# Minibinder variants against a Nocardia PucR family regulator

The target is a PucR family transcriptional regulator from Nocardia.

Target sequence: MSTIDEHPIAPSDSAINDYLGLALLSDAKINLRVARLFNLPVAETFIVLALSLDCSHTRPTTLSELQCRRIRDFLAMRFARPIPVLLTSGWGTVLIPVTALTTDRLGDFVSDLTAAVDLPVTSVAVESAVQGIPGAARTARELLDVAIRLRKAPRLYRLDDLALEHQLTRPGPGRDQLVSLLAPLDASPDLRRTLFALVNHQFDRRNAARRLHVHPNTIGNRLAQILELTGLPPTSDSQWRLHAAVVARRFVGGVGLPADSTPGAVVFPSE

Starting binder sequence: MKKLSDKEAIKKAKELLEKFKKAKTFKEKVKYFNELYFFLDDNGFSSFVIYAALGMKPEVLSKEEEKKNKEVIEALKEALK

Structure prediction before any mutation:
Amino acid sequence: MSTIDEHPIAPSDSAINDYLGLALLSDAKINLRVARLFNLPVAETFIVLALSLDCSHTRPTTLSELQCRRIRDFLAMRFARPIPVLLTSGWGTVLIPVTALTTDRLGDFVSDLTAAVDLPVTSVAVESAVQGIPGAARTARELLDVAIRLRKAPRLYRLDDLALEHQLTRPGPGRDQLVSLLAPLDASPDLRRTLFALVNHQFDRRNAARRLHVHPNTIGNRLAQILELTGLPPTSDSQWRLHAAVVARRFVGGVGLPADSTPGAVVFPSE
Amino acid sequence: MKKLSDKEAIKKAKELLEKFKKAKTFKEKVKYFNELYFFLDDNGFSSFVIYAALGMKPEVLSKEEEKKNKEVIEALKEALK
């Protein structure tokens, strides 16, 4: 609707949510000071919800801005109080007091949010008292990045859903060794595709064979070649090591969340 | 109608901050925060000054903007003690 002389949409509809989101996600000194200034109980528990709106990771332009507004409108309609939030292009963090939404209803809330934004939503929830919000947000964002890079189904995740994958994907010599384990397969696309299919199907050869349109005997022969090229014995430990290596390699090669540009050097909203 | 001088605007901002501090309920805190936020914006101060008064690191500003906003940041920091 283009008529008219509208009154402008008042920035105050979102200003306090943005202010509280940025301040509470800052370091613990600023976080506690803001809580005291607003008479928020320091012991109050928040659901720290990290979310991504577009699992395809297509670079949104107009649509991402529209979805951020839909999230803000949904929060304003659903809650009778300000809900701290920090949203960027296609992902963000929402801080929901457990007095406003109990943890057992979080799944329904994420379903309602998904319907309101009309896009797949991947999210991770970590609970924390006020002082711990910045640490919980870092953990939630790390887990969200894991889910996105590994192309997990868009849904609500918690730490226990992703703990193994998170551990396998932390930067360091362990991850580097896991990634390098698969290097001998780089010249053998069929073997690499076969390994990924096996991992996707929990090493069920029949299901991997159906996925690849080959006979199960072909899968068995290729697994033997994979073990030979990677220097692994034909034992159950080797399947676990191959699984872990595939997770690490997928993560490193995957497209993840944009770099976190929040606390400390944030450009404030202009009119 | 003419804008307030920077000195007059800083004095008024301190008064609004005192109303915010005295407010007892979260709803009143939100009300007076919004009044302070828009007053600062209407008088040409960066929205950054409220964050900086809390101790968040300042943005890089021009020397002229830095001087004007530094005065209000210091005044709000003092009032927040």

Every structure and binding outcome here is a computed prediction, not a measurement.

## Trial 1

Due to F to N at position 26, I to L at position 50 and E to S at position 59, the predicted interaction is reinforced. Binder N26, in helix 2, gives up target L20, F38 and L40 and rests against R81 and P82. Binder L50 adds a backbone hydrogen bond to target Y19, while position 59 lets go of target F268. The new bond may help, but the contacts do not fully explain the gain. All three mutations carry forward.

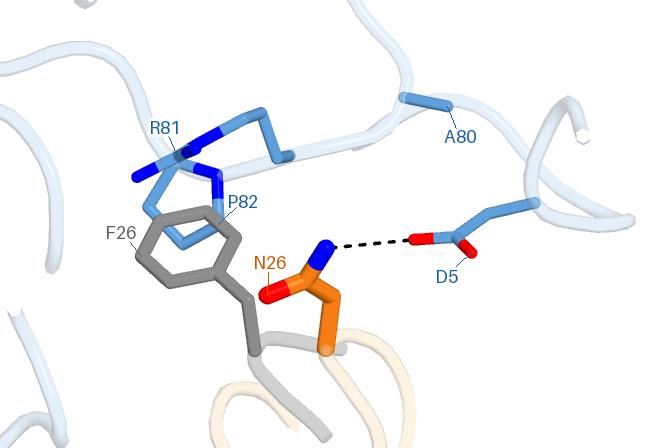
F to N at position 26, overlaid near target R81 and P82, with the old side chain gray, the new one orange and target residues blue. Each close-up shows one of several predicted models, with close polar atoms joined by dashes; some don't hold up in repeat predictions, and the text doesn't count them.

## Trial 2

Modeling F to E at position 48 and K to F at position 57 places the variant far below the best design so far. No reliable pose emerges. Binder F48, in helix 3, lies against target V266 and F268, a nonpolar surface that may suit glutamate poorly. The loop residue K57 has no stable contact to lose, though its replacement could also matter.

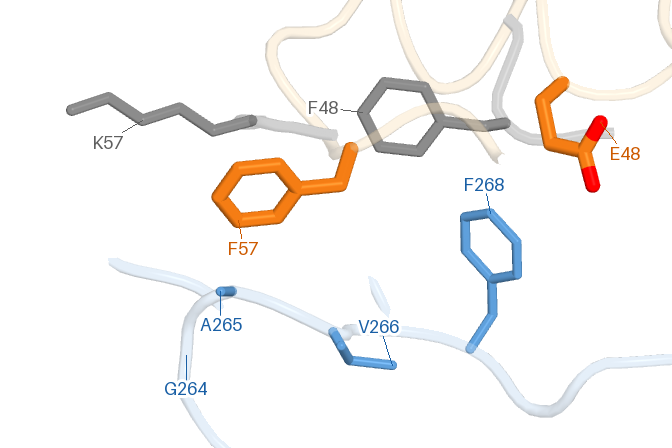
F to E at position 48 and K to F at position 57, with target V266 and F268.

## Trial 3

The predicted consequence of K to Y at position 29 and Y to W at position 51 is greatly weakened binding. Beforehand, binder K29 hydrogen-bonds to the backbone of target L37, and binder Y51 fits among target Y19, L22 and F268. Bulkier rings may crowd these sites, but the variant's placement is uncertain.

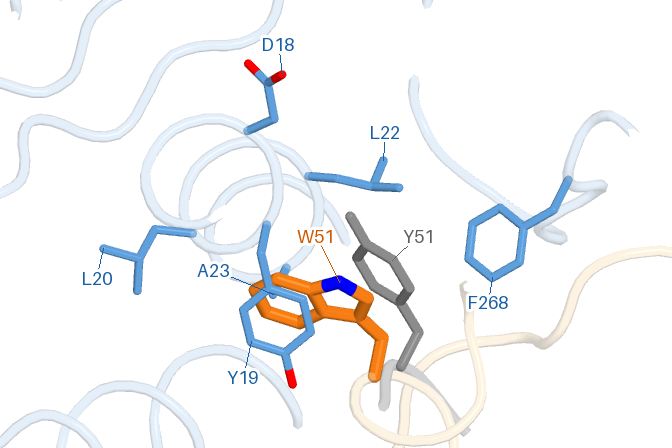
Y to W at position 51, overlaid near target Y19, L22 and F268.

## Trial 4

For F to L at position 20 with Y to F at position 51, the computed result is a large loss relative to the best design so far. The binder loses a helix 1 ring that touches target L37 and F38, along with the hydroxyl of its own Y51. Without a dependable pose, neither change can be singled out.

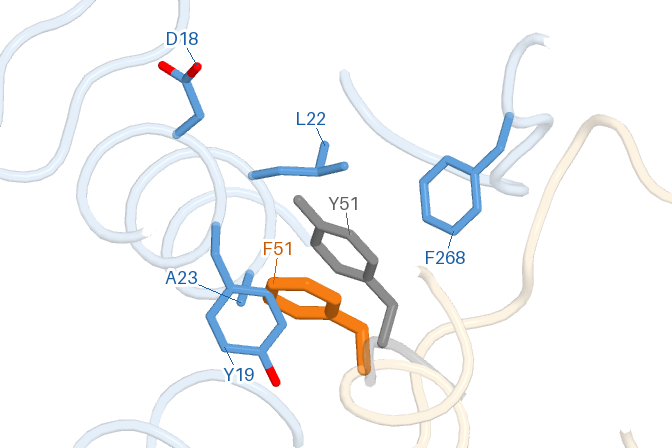
Y to F at position 51, overlaid near target Y19, L22 and A23.

## Trial 5

This mutant carries K to E at position 7, F to L at position 20 and Y to A at position 37; predicted binding is sharply diminished. Binder K7 has no lasting target contact, whereas binder Y37 covers target A15. Alanine probably leaves that spot bare, although the complex is too uncertain to confirm it.

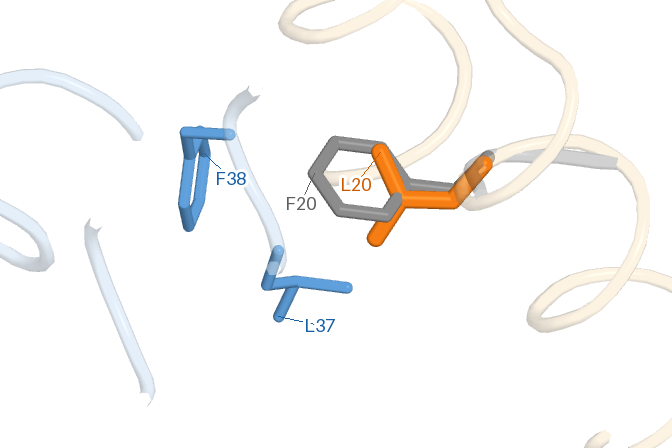
F to L at position 20, overlaid near target L37 and F38.

## Trial 6

Due to F to D at position 20, K to N at position 29 and F to A at position 33, the modeled interaction is severely undermined. The two binder phenylalanines together cover target A15, I16, Y19, L37 and F38. Substituting a charge and a methyl group likely strips away much of this hydrophobic contact, and no clear binding mode remains.

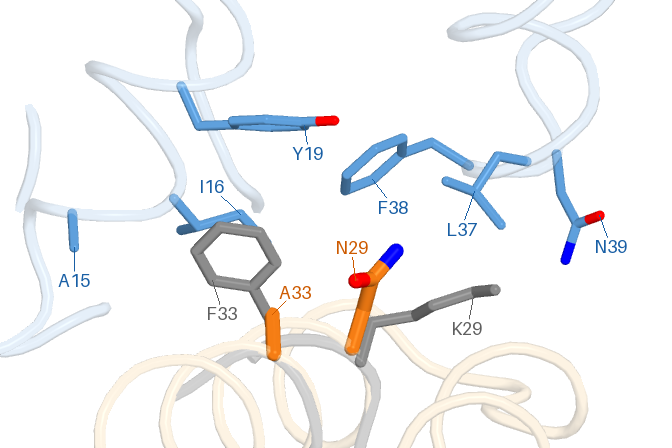
F to A at position 33 and K to N at position 29, overlaid near target I16, Y19 and L37.

## Trial 7

Modeling S to L at position 47, F to E at position 48 and L to F at position 50 puts the variant far below the best design so far. Its pose is unresolved. Glutamate again replaces the ring facing target V266 and F268, making it a plausible cause, though the side chain on target Y19, binder L50, changes too.

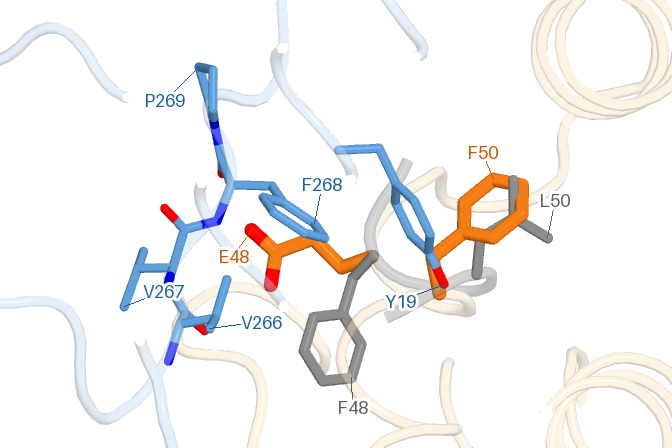
F to E at position 48 and L to F at position 50, overlaid near target Y19, V266 and F268.

## Trial 8

The predicted consequence of D to Y at position 42 and F to K at position 48 is strengthened binding. Neither new side chain holds a target contact, but binder K57 gains a backbone hydrogen bond to target D27, so the benefit may be indirect. The ring at position 48 appears dispensable here, suggesting that any harm from glutamate involves its negative charge. Both mutations are kept.

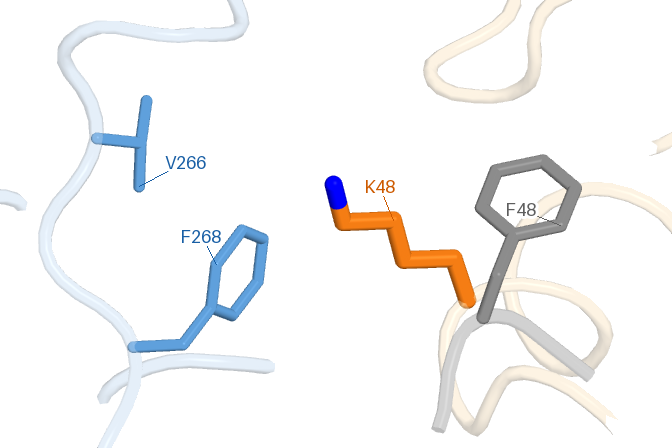
F to K at position 48, with target V266 and F268.

## Trial 9

For F to L at position 20, M to L at position 56 and K to F at position 57, the computed result is a large loss in binding. The variant cannot be placed reliably. Binder M56 reaches from a loop across target L22, A23, S26 and I30, which the shorter, branched leucine may span poorly. The neighboring bond to target D27 could also suffer.

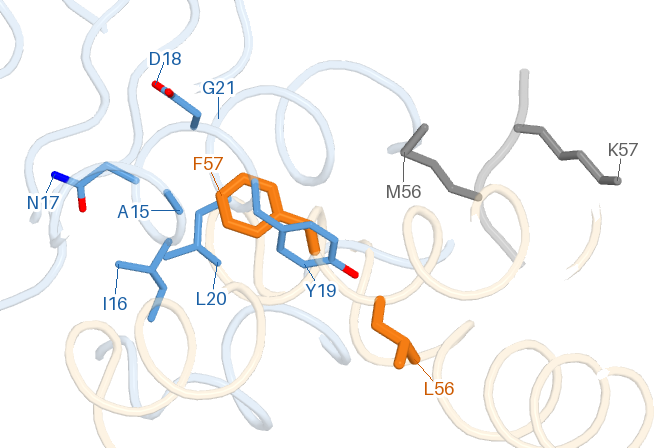
M to L at position 56 and K to F at position 57, overlaid with target A15 through G21.

## Trial 10

This mutant combines Y to F at position 51, M to Y at position 56 and K to F at position 57; expected binding is greatly diminished. Binder Y51 and M56 both touch target L22 and A23, so their shared packing may be disrupted, but no trustworthy pose shows how. Phenylalanine at position 57 again accompanies a steep drop without being tested alone.

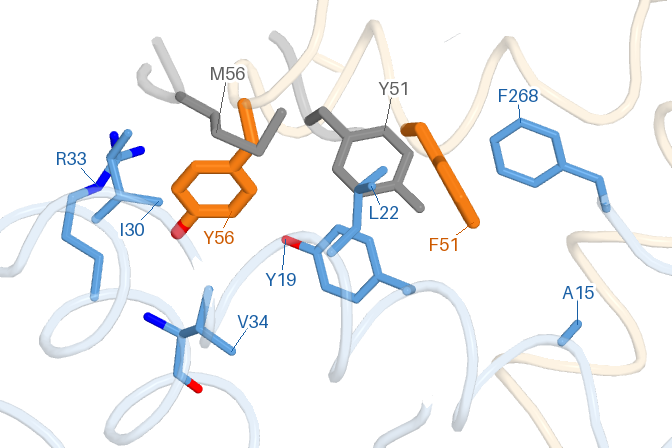
Y to F at position 51 and M to Y at position 56, with target Y19, L22 and I30.

## Trial 11

Due to N to F at position 26, K to F at position 48 and E to K at position 66, the predicted interaction is reinforced. The pose shifts, with binder F26 regaining target L20, F38 and L40 and binder F48 meeting target F268. Binder K66, in helix 4, makes no stable contact. Burying the rings probably helps, suggesting that trial 1 gains despite its asparagine. All three mutations carry forward.

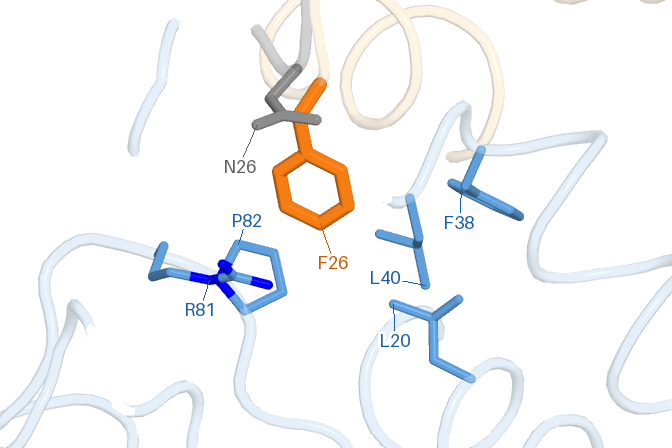
N to F at position 26, overlaid near target L20, F38, L40 and P82.

## Trial 12

Modeling F to Y at position 33, F to Y at position 38 and L to R at position 80 ranks the variant far below the best design so far. Binder Y33 keeps the same partners, and binder Y38 hydrogen-bonds to the backbone of target S12. However, position 80 trades packing against target L37 for a positive charge near target R33. That repulsion, and binder L50's separation from target Y19, may outweigh the added bonding.

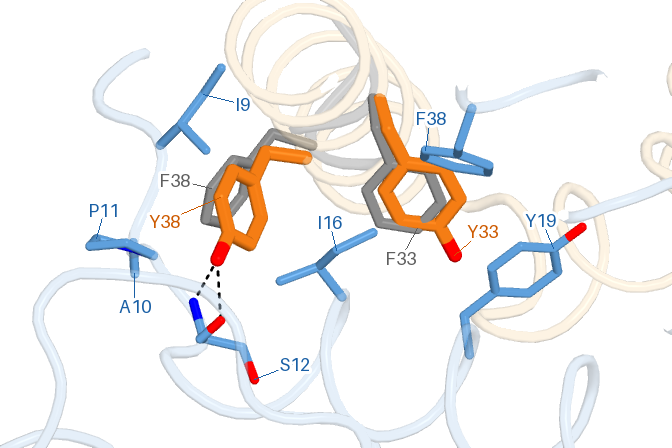
F to Y at positions 33 and 38, with target S12, I16, Y19 and F38.

## Trial 13

The predicted consequence of F to L at position 20, L to F at position 50 and M to F at position 56 is roughly preserved binding. Binder L20 keeps target L37 but loses target F38, while binder F50 still holds target Y19. Binder F56 adds target A23, S26, G264 and V266, perhaps offsetting the loss. The mutations are not carried forward.

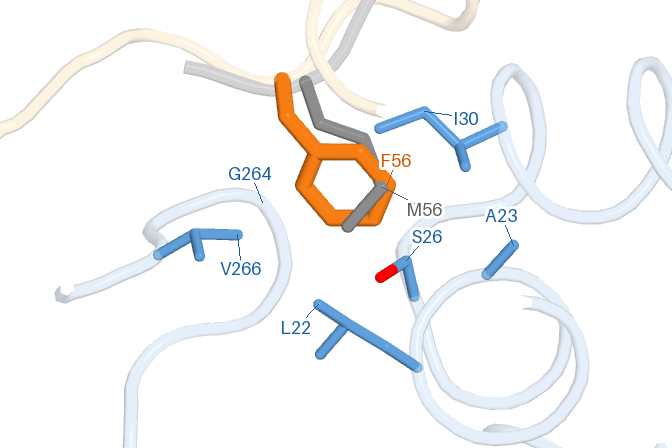
M to F at position 56, with target L22, A23, I30 and V266.

## Trial 14

For F to I at position 20, K to Y at position 29 and F to R at position 38, the computed result is a large loss relative to the best design so far. Binder I20 retains both partners, and binder R38 has none. Binder Y29 bonds to the backbone of target F38 instead of L37. The pose shifts and binder F26 leaves target L20, F38 and L40, possibly displaced by the nearby tyrosine.

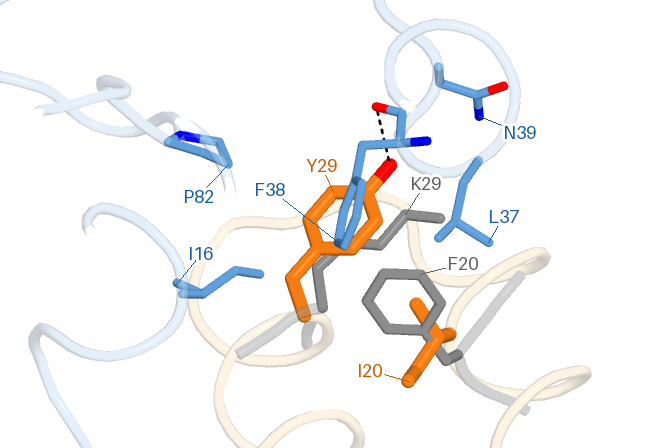
K to Y at position 29 and F to I at position 20, overlaid near target L37, F38 and N39.

## Trial 15

This mutant has F to N at position 26, F to L at position 33 and S to H at position 59; predicted binding is strongly diminished. No convincing pose is found. Both original binder rings touch target F38, and binder S59 touches target V267. Since N26 is tolerated earlier, losing both rings together, or adding histidine, may be the cause.

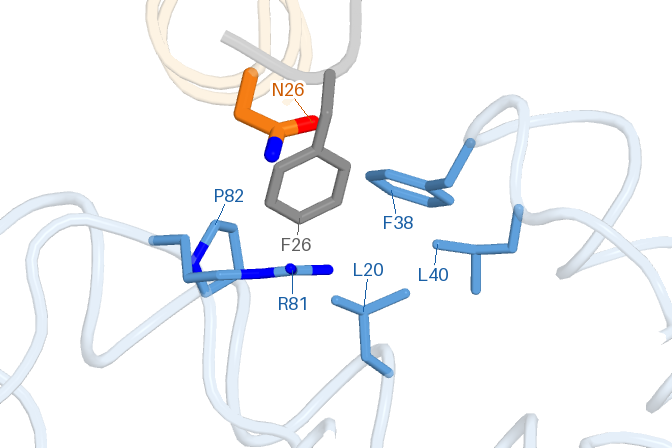
F to N at position 26, with target L20, F38, L40 and P82.

## What the predictions favor

The overall best design comes from trial 11: MKKLSDKEAIKKAKELLEKFKKAKTFKEKVKYFNELYFFLDYNGFSSFVLYAALGMKPSVLSKEEKKKNKEVIEALKEALK

Its predicted binding is far better than the start's, with a confidently modeled interface. The net mutations are D to Y at position 42, I to L at position 50, E to S at position 59 and E to K at position 66.

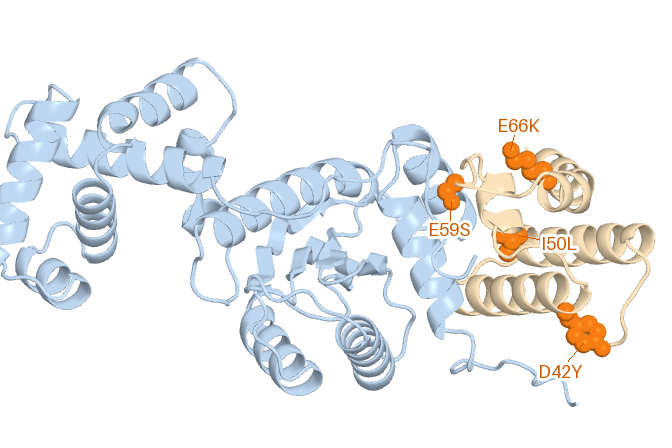
The final complex, with the target pale blue, the binder pale orange and side chains that differ from the start as orange spheres.

No mutation is tested alone, so these preferences are inferences. The predictions favor aromatic binder residues F20, F26 and F33 over the hydrophobic surface of target I16, Y19, L20, L37, F38 and L40, with slender binder K29 bonding to the target L37 backbone. Binder L50, Y51 and L54 gather around target Y19, and binder Y37 covers target A15. Position 56 suits methionine or phenylalanine against target L22 and I30. Leucine at 20 and phenylalanine at 50 are tolerated only in the variant that also carries F56.

Binder changes to avoid are glutamate at 48, arginine at 80, tyrosine at 29, phenylalanine at 57, smaller side chains at 33 and replacing Y51 with other aromatics.